Design review of an antibody Fv against a Myxococcia BolA/IbaG family protein

The starting design was an antibody Fv set against a helical face and neighbouring loops of a BolA/IbaG family iron-sulfur metabolism protein from Myxococcia. All structures and binding effects described here were computed, not measured.

Target sequence: MSVHLTTYSGDINDAIRTAITAKLPDAVVEVGGGGGHWTLVVTSAAFAGQSMLASHRLVMAAIAHLMAGDGAPVHAVDKLTTRTP

Starting design: VH: QVQLQESGPGLVKPSETLSLTCTVSGGSVSNADLSWIRQPPGKGLEWIGYIDDRRKTKYNPSLKSRVTISVDTAKNQFSLNLNSVTAADTAVYYCARSSPNDDDSSSEWTQMSVWGQGTPVTVSS VL: DIVMTQSPLSLPVTPGEPASMSCRSSQSRLDEDDFDLLDWYLQKPGQSPQLLIYLVSLRASGVSDRFSGSGSGTNFTLKISRVEAEDVGVYYCMQSDQIPYTFGPGTKVDIK

Modelled complex:
Amino acid sequence: MSVHLTTYSGDINDAIRTAITAKLPDAVVEVGGGGGHWTLVVTSAAFAGQSMLASHRLVMAAIAHLMAGDGAPVHAVDKLTTRTP
Amino acid sequence: QVQLQESGPGLVKPSETLSLTCTVSGGSVSNADLSWIRQPPGKGLEWIGYIDDRRKTKYNPSLKSRVTISVDTAKNQFSLNLNSVTAADTAVYYCARSSPNDDDSSSEWTQMSVWGQGTPVTVSS
Amino acid sequence: DIVMTQSPLSLPVTPGEPASMSCRSSQSRLDEDDFDLLDWYLQKPGQSPQLLIYLVSLRASGVSDRFSGSGSGTNFTLKISRVEAEDVGVYYCMQSDQIPYTFGPGTKVDIK
């Protein structure tokens, strides 16, 4: 993990937000961490009535293309929190 | 490190109930989907069902009338009951867990990331 | 039920060479989000299945970067860039877009 990757990764924050809102249009996304260790808090009505795993899968599926491959802009999501509005 | 271990009788008579328990160590039955899968001898894998973190169940429709999955939080275990067994229920039975990694260094929130060793069950007179 | 098929059913391999296998679902992806829940499992001889790939293309923790997954719609591929002896076993794809979750019949990889 590189401590300094976070300070140079502002476009990655936007990529994450864009990917999630493309799948969950009402989502409010808080992106934290960096340097390969990202944290996400996602608020969406889509999580209502869903199990924790199903809610997490919706988010992870939305950003999977950003995580694929060795040069991927998102290396890991260390913590994911899903909430309803 | 999460580990799962199945336990239960290896031989069950036809028409009786198959009862298996999965003990979770290094992690919790809470905040997880807890699944059962089986594999008949020399054949592929068949999903039986799961119980989710809200304690709601989903079962394979082919087994739904005979299957119950339940959780004992105090013992950190979950169980499978399959009623009215026949020879067709002979298989190795696996438990599996899908959850947030109980270690805070992982984000792999996916189906059945941790499996038990499997326990063979024979249905015979 | 979504029927998963795999090809080939038997795949003899030579260590050091690449290998590729495919998985096909019986339904086209009508809702892209639901059909991307495609996993790959390896069952080594005498062992329980282990997760290799989830969400079509993401490697599970601890899985060698020799494994890669790809695909979309109804067609999915698992590749091994350089086969090693420890890769022997049966590779299963599984969809979890719809209940019941269903596995393919497996591709048995063996050293020839």

Binder residues are marked HC (heavy chain) or LC (light chain), numbered sequentially along each chain; unmarked residues are the target's. CDR-H2 met the stretch from Gly49 to Met52, while HC Asp33 and CDR-H3 covered Met52, Leu53, His56 and the loop at Val77 and Asp78. LC Leu37, Leu55 and Leu58 lay along the helical surface from Arg57 to Met67. This design was the first reference, meaning the best design so far, on which each round was built.

Round 1 made HC R54H + LC L55Y. HC Arg54 had hydrogen-bonded to the Gly49 backbone and rested on Gln50 and Ser51; LC Leu55 had covered Met60, Ala61 and Ala64. Compared with the reference, the pair was predicted to reduce affinity sharply. No reliable pose emerged. Either ring may have fitted poorly where a non-aromatic side chain had been.

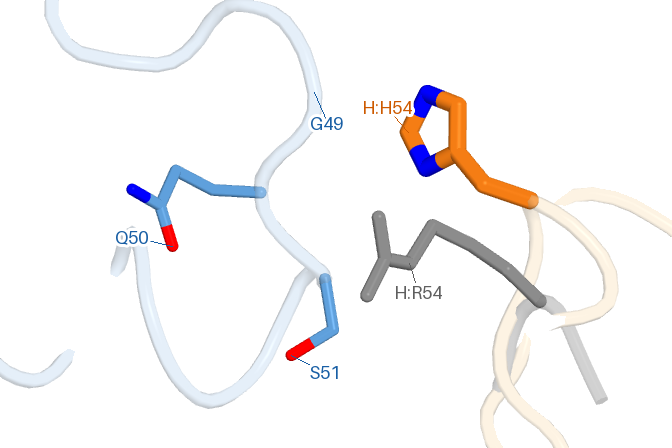
HC R54H beside Gly49, Gln50 and Ser51, with the old side chain gray, the new one orange and target residues blue. In every panel, a dashed line is a polar contact in that particular model; a bond that most other predictions lack is treated as absent in the text.

Round 2 tried HC R54S + S98T, shortening the same arginine and replacing a serine that grazed Leu53. Swapped into the reference, these left modelled binding essentially unaltered. HC Ser54 made no lasting contact and HC Asp53 lost Met52, but HC Thr98 met Leu53 and the HC Trp109 backbone hydrogen-bonded to Arg57. Gains and losses may have cancelled.

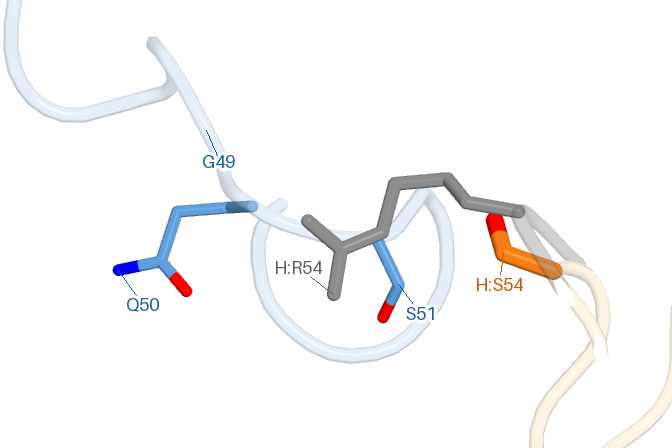
HC R54S near Gly49, Gln50 and Ser51.

Round 3 revisited both positions with HC R54Y + S98V. Relative to the reference, the predicted association weakened. HC Tyr54 touched only Ser51, and HC Asp53 lost its packing with Met52. Since HC Val98 reached Leu53 just as threonine had, the ring beside the polar loop was the likelier problem.

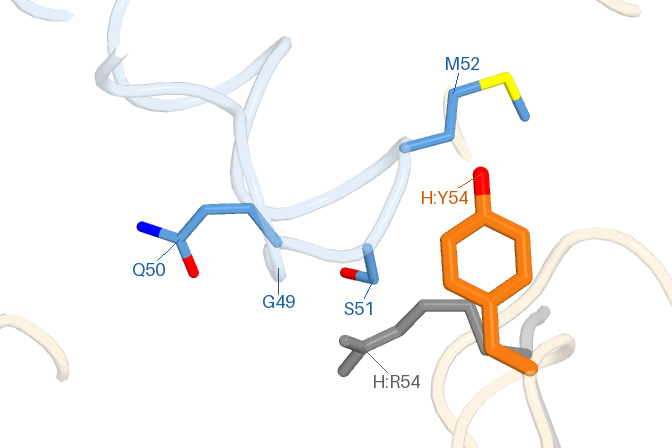
HC R54Y with Gly49, Gln50, Ser51 and Met52.

Round 4 combined HC D52E + LC D33W + LC L55V. HC Asp52 had touched Ser51, LC Asp33 had brushed Lys23, and LC Leu55 had spanned Met60, Ala61 and Ala64. For predicted binding, the set was detrimental. HC Glu52 hydrogen-bonded to Ser51, LC Trp33 reached Leu24 and Ala46, and LC Asp39 formed a salt bridge with Arg57. However, LC Val55 retained only Ala61, and CDR-H2 lost its hydrogen bonds to the Gly49 and Met52 backbone, which may have outweighed the gains.

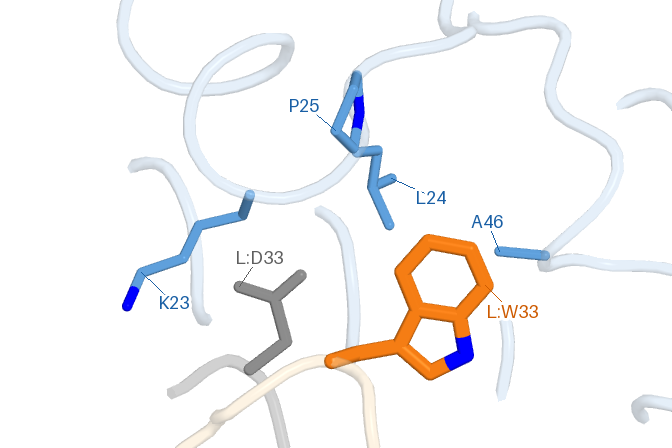
LC D33W near Lys23, Leu24, Pro25 and Ala46, with the old binder laid onto the new pose.

Round 5 paired LC L55V + R59L, trimming that leucine again and replacing an arginine that skimmed Asp70. In silico, it looked like a wash. LC Val55 again kept only Ala61, and LC Leu59 found no stable partner. The salt bridge from LC Asp39 to Arg57 reappeared, perhaps offsetting the lost packing.

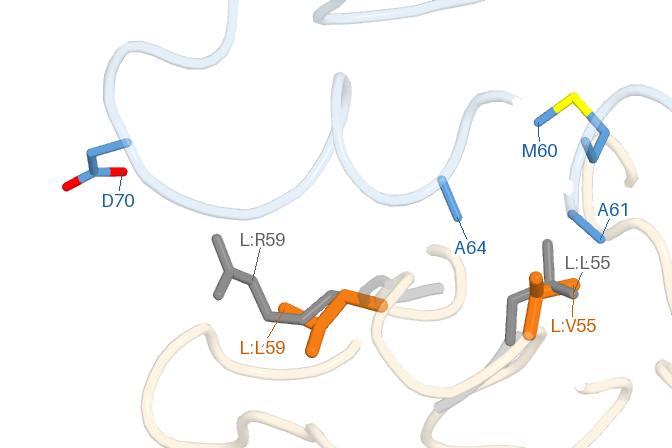
LC L55V + R59L with Met60, Ala61, Ala64 and Asp70.

Round 6 introduced HC S106Y + LC L55K, replacing a serine at the fringe of Asp78 and the leucine over Met60, Ala61 and Ala64. Affinity was predicted to fall far below that of the reference. The complex could not be placed with confidence. A positive charge on a nonpolar patch near Arg57 was a plausible cause, as was added bulk in CDR-H3.

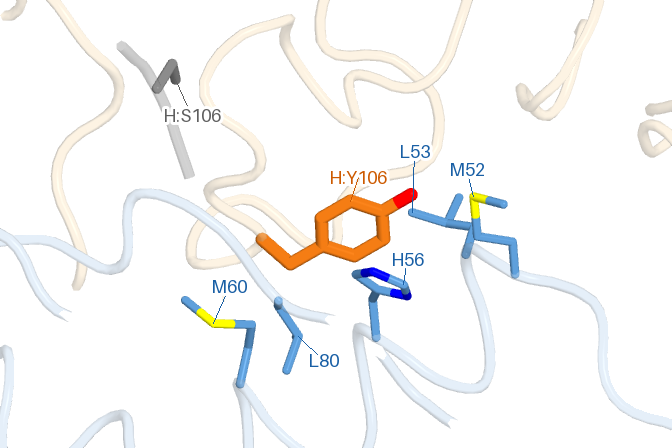
HC S106Y laid onto the earlier design's pose, with Met52, Leu53, His56, Met60 and Leu80.

Round 7 made HC N31L + D53T + S98R. HC Asn31 and Ser98 had lightly touched Met52 and Leu53, respectively; HC Asp53 had contacted Ser51 and Met52 and hydrogen-bonded to the Met52 backbone. The changes severely impaired modelled binding. The pose was uncertain, but removing that carboxylate or putting a charge beside Leu53 could have been responsible.

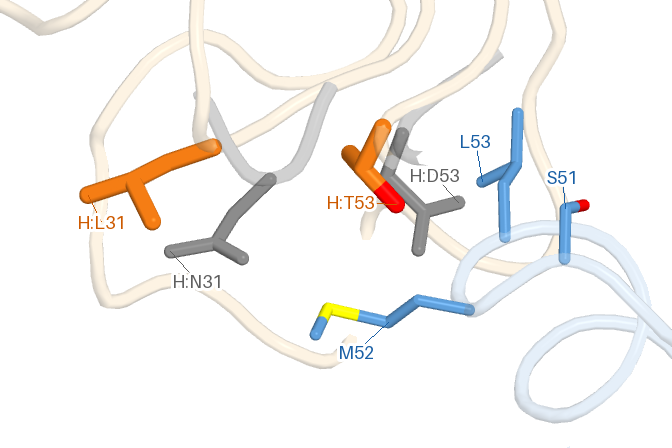
HC D53T + N31L laid onto the earlier design's pose, with Ser51, Met52 and Leu53.

Round 8 tested HC P100W + LC Y101D. The proline had rested on Met52, and the tyrosine had just reached Arg57. The computed association stayed about level with the reference. HC Trp100 spread over Leu53, His56 and Met60, while HC Asp53 lost its packing with Met52 and LC Asp101 held no lasting contact. The indole seemingly traded one nonpolar surface for another.

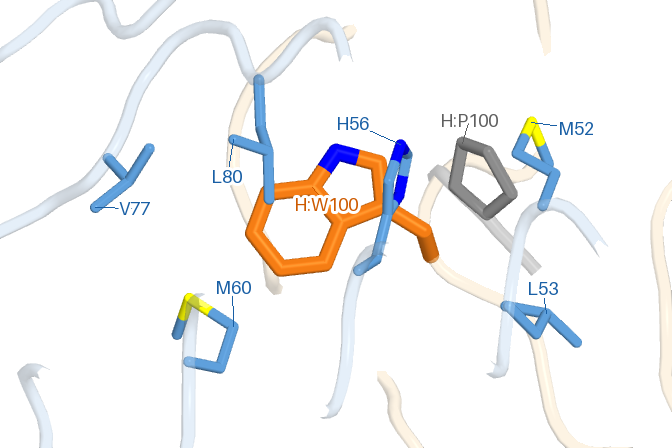
HC P100W with Met52, Leu53, His56, Met60, Val77 and Leu80.

Round 9 brought HC D52Q + S105Y, changing the aspartate against Ser51 and a serine with no regular target contact. For predicted binding, this was strongly detrimental. Without a trustworthy pose, contacts could not distinguish the effect of the lost charge from that of the added ring.

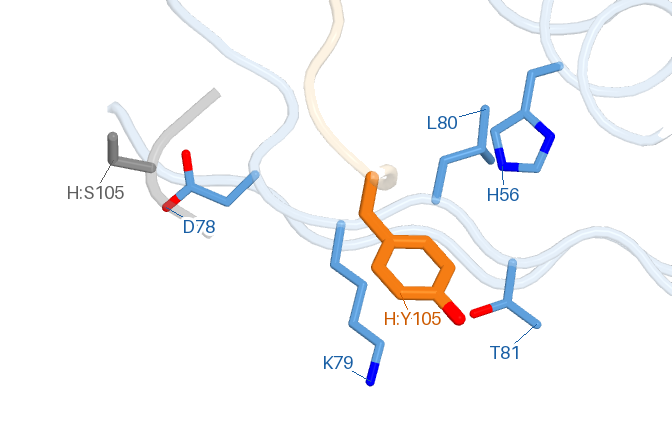
HC S105Y laid onto the earlier design's pose, with His56, Asp78, Lys79, Leu80 and Thr81.

Round 10 combined HC R54Y + LC D33Y + LC L58D. The original residues had met Gly49 through Ser51, the edge of Lys23, and Met67, respectively. In silico, this looked like a major downgrade. No dependable pose was found. An aromatic at HC 54 was again a suspect, along with a carboxylate facing the nonpolar Met67.

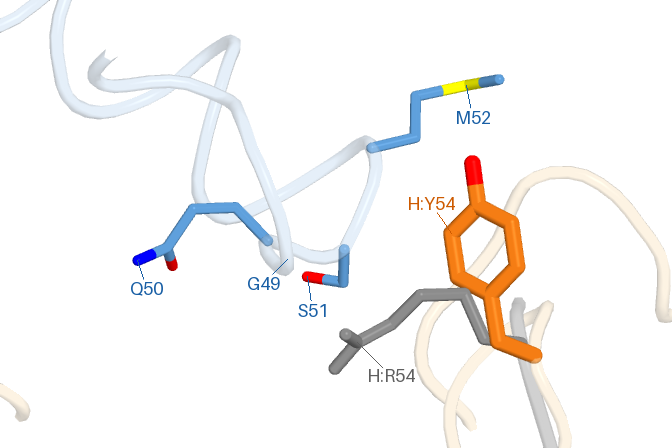
HC R54Y laid onto the earlier design's pose, with Gly49, Gln50, Ser51 and Met52.

Round 11 made HC Q111W + LC L58W. The glutamine had grazed Leu53 and Arg57, and the leucine had lain on Met67. Compared with the reference, the pair was predicted to reduce affinity. Yet HC Trp111 pressed against Leu53 and Arg57, LC Trp58 covered Ala64 and Met67, and LC Asp39 paired with Arg57. These contacts did not explain the decline.

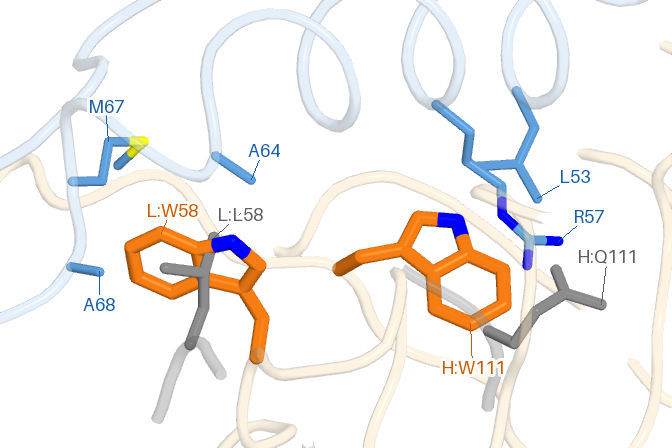
LC L58W + HC Q111W with Leu53, Arg57, Ala64, Met67 and Ala68.

Round 12 tried HC Q111I + LC Y101Q, replacing that glutamine and the tyrosine at the edge of Arg57. Swapped into the reference, they greatly boosted modelled binding, and both were carried forward. HC Ile111 settled against Leu53 and Arg57, while LC Gln101 stayed clear of the target. HC Pro100 gained Leu53, HC Glu108 gained Ala76, and HC Trp109 hydrogen-bonded to His56, although HC Asp53 lost its packing with Met52 and LC Leu58 left Met67. A compact hydrophobe may have seated CDR-H3 better than glutamine or tryptophan, but neither substitution was tested alone.

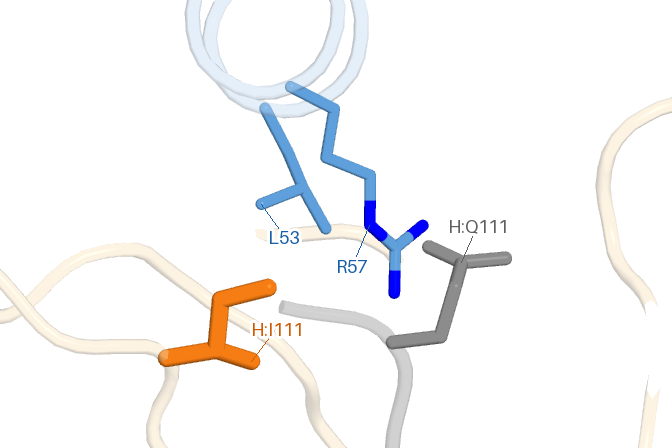
HC Q111I with Leu53 and Arg57, the old binder laid onto the new pose.

Round 13 made HC D52E + R54N, altering the aspartate on Ser51 and the arginine along Gly49, Gln50 and Ser51. Relative to the new reference, the predicted association hardly changed. HC Glu52 stayed on Ser51, and HC Asn54 kept the Gly49 backbone hydrogen bond. HC Lys56 also bonded there, and HC Asp33 bonded to Ser51, suggesting that several polar groups could serve this loop.

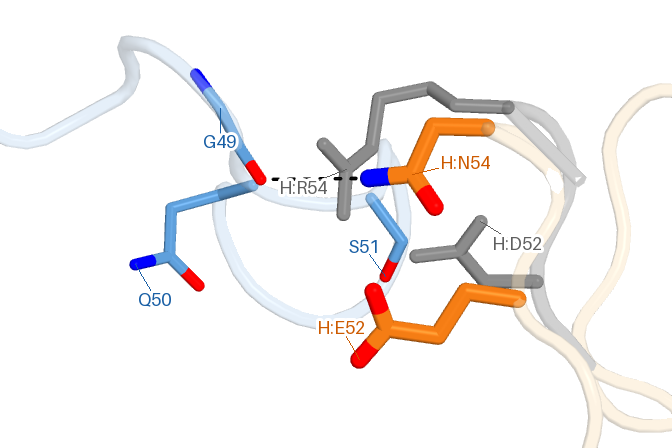
HC R54N + D52E beside Gly49, Gln50 and Ser51.

Round 14 combined HC D53Y + LC L55D + LC S96D. HC Asp53 had touched Ser51 and bonded to the Met52 backbone, LC Leu55 had covered Met60 and Ala61, and LC Ser96 had brushed Arg57. For computed binding, the set was detrimental. Both new aspartates formed salt bridges with Arg57, but LC Leu37 lost that residue, LC Asp55 gave up Met60, and HC Tyr53 only skimmed Met52. Charge pairing apparently could not replace the lost packing and Met52 hydrogen bond.

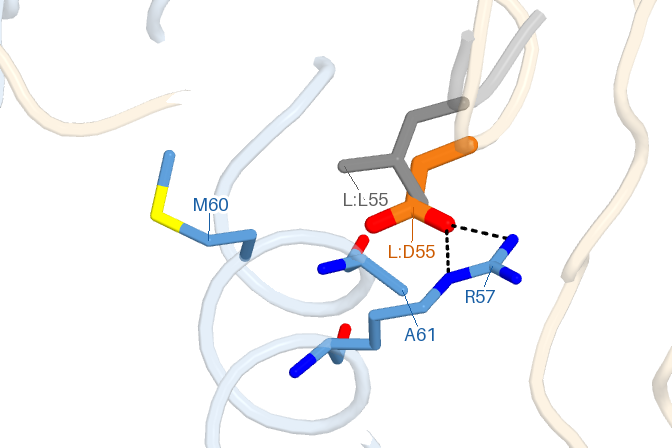
LC L55D with Arg57, Met60 and Ala61.

Round 15 introduced HC R54K + S98F + S107T. The arginine had lined Gly49 through Ser51, and the serines had lightly touched Leu53 and Asp78, respectively. In silico, this looked like an upgrade, and it became the reference. HC Lys54 rested on Gln50, HC Lys56 took over the Gly49 hydrogen bond, and LC Leu58 regained Met67. HC Phe98 and Thr107 remained marginal contacts, so the source of the gain was unclear.

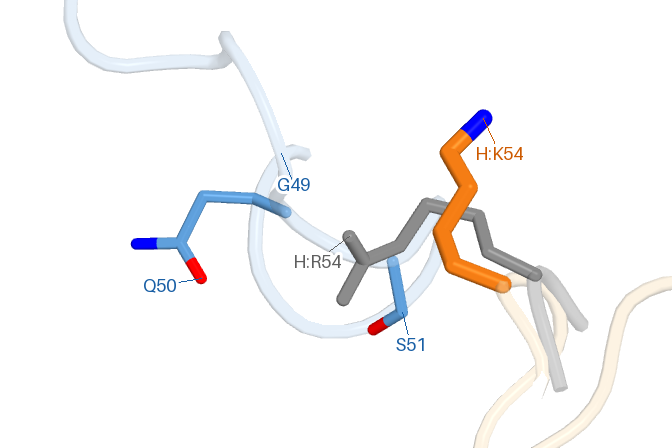
HC R54K beside Gly49, Gln50 and Ser51.

Round 16 made HC D53E + LC S57L. The aspartate had contacted Ser51 and the Met52 backbone, and the serine had grazed Ala68. Compared with the reference, the pair was predicted to enhance affinity, and it was kept. HC Glu53 preserved the backbone hydrogen bond and added packing with Met52, though HC Asn31 lost that residue. LC Leu57 covered Ala64, His65 and Ala68. HC Lys54 now bonded to the Gln50 backbone, HC Asp33 to Ser51, and LC Asp39 to Arg57. The longer acid and the wider nonpolar cover could both have contributed.

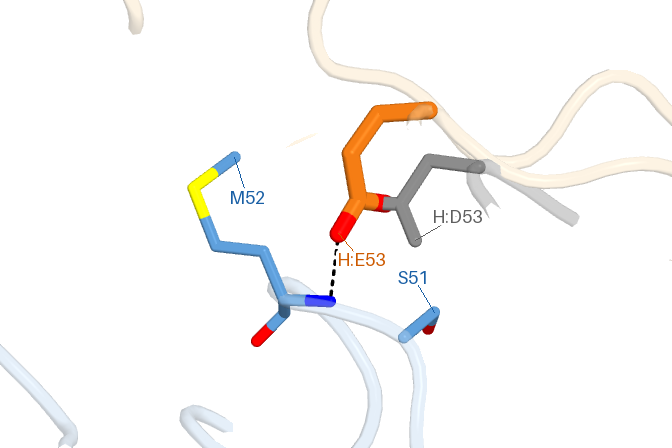
HC D53E with Ser51 and Met52.

That design was the best overall, with a confidently modelled interface and far better predicted binding than the start. It carried HC D53E + R54K + S98F + S107T + Q111I and LC S57L + Y101Q.

Final design: VH: QVQLQESGPGLVKPSETLSLTCTVSGGSVSNADLSWIRQPPGKGLEWIGYIDEKRKTKYNPSLKSRVTISVDTAKNQFSLNLNSVTAADTAVYYCARFSPNDDDSSTEWTIMSVWGQGTPVTVSS VL: DIVMTQSPLSLPVTPGEPASMSCRSSQSRLDEDDFDLLDWYLQKPGQSPQLLIYLVLLRASGVSDRFSGSGSGTNFTLKISRVEAEDVGVYYCMQSDQIPQTFGPGTKVDIK

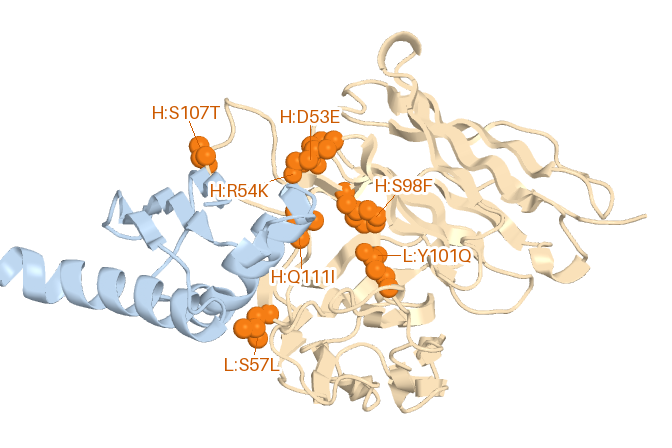
The whole final complex, with the target pale blue, the binder pale orange and side chains that differ from the start as orange spheres.

The predictions favored polar partners for Gly49 through Met52: acids at HC 52 and 53, the latter accepting a hydrogen bond from the Met52 backbone, and a non-aromatic polar residue such as lysine at HC 54. In the centre, they favored a compact hydrophobe at HC 111 against Arg57, with HC Pro100 over Met52 and Leu53 and HC Trp109 against His56, Met60, Val77 and Leu80. Along Arg57 to Ala68, they favored leucines at LC 37, 55, 57 and 58. A salt bridge from LC Asp39 to Arg57 fitted this arrangement, but salt bridges did not guarantee a predicted gain.

The computed results argued against aromatics at HC 54, removing the acids at HC 52 or 53, charges at LC 55 or 58, and adding tryptophan merely to enlarge the contact area. Since every substitution came with others, these preferences remain inferences from combinations.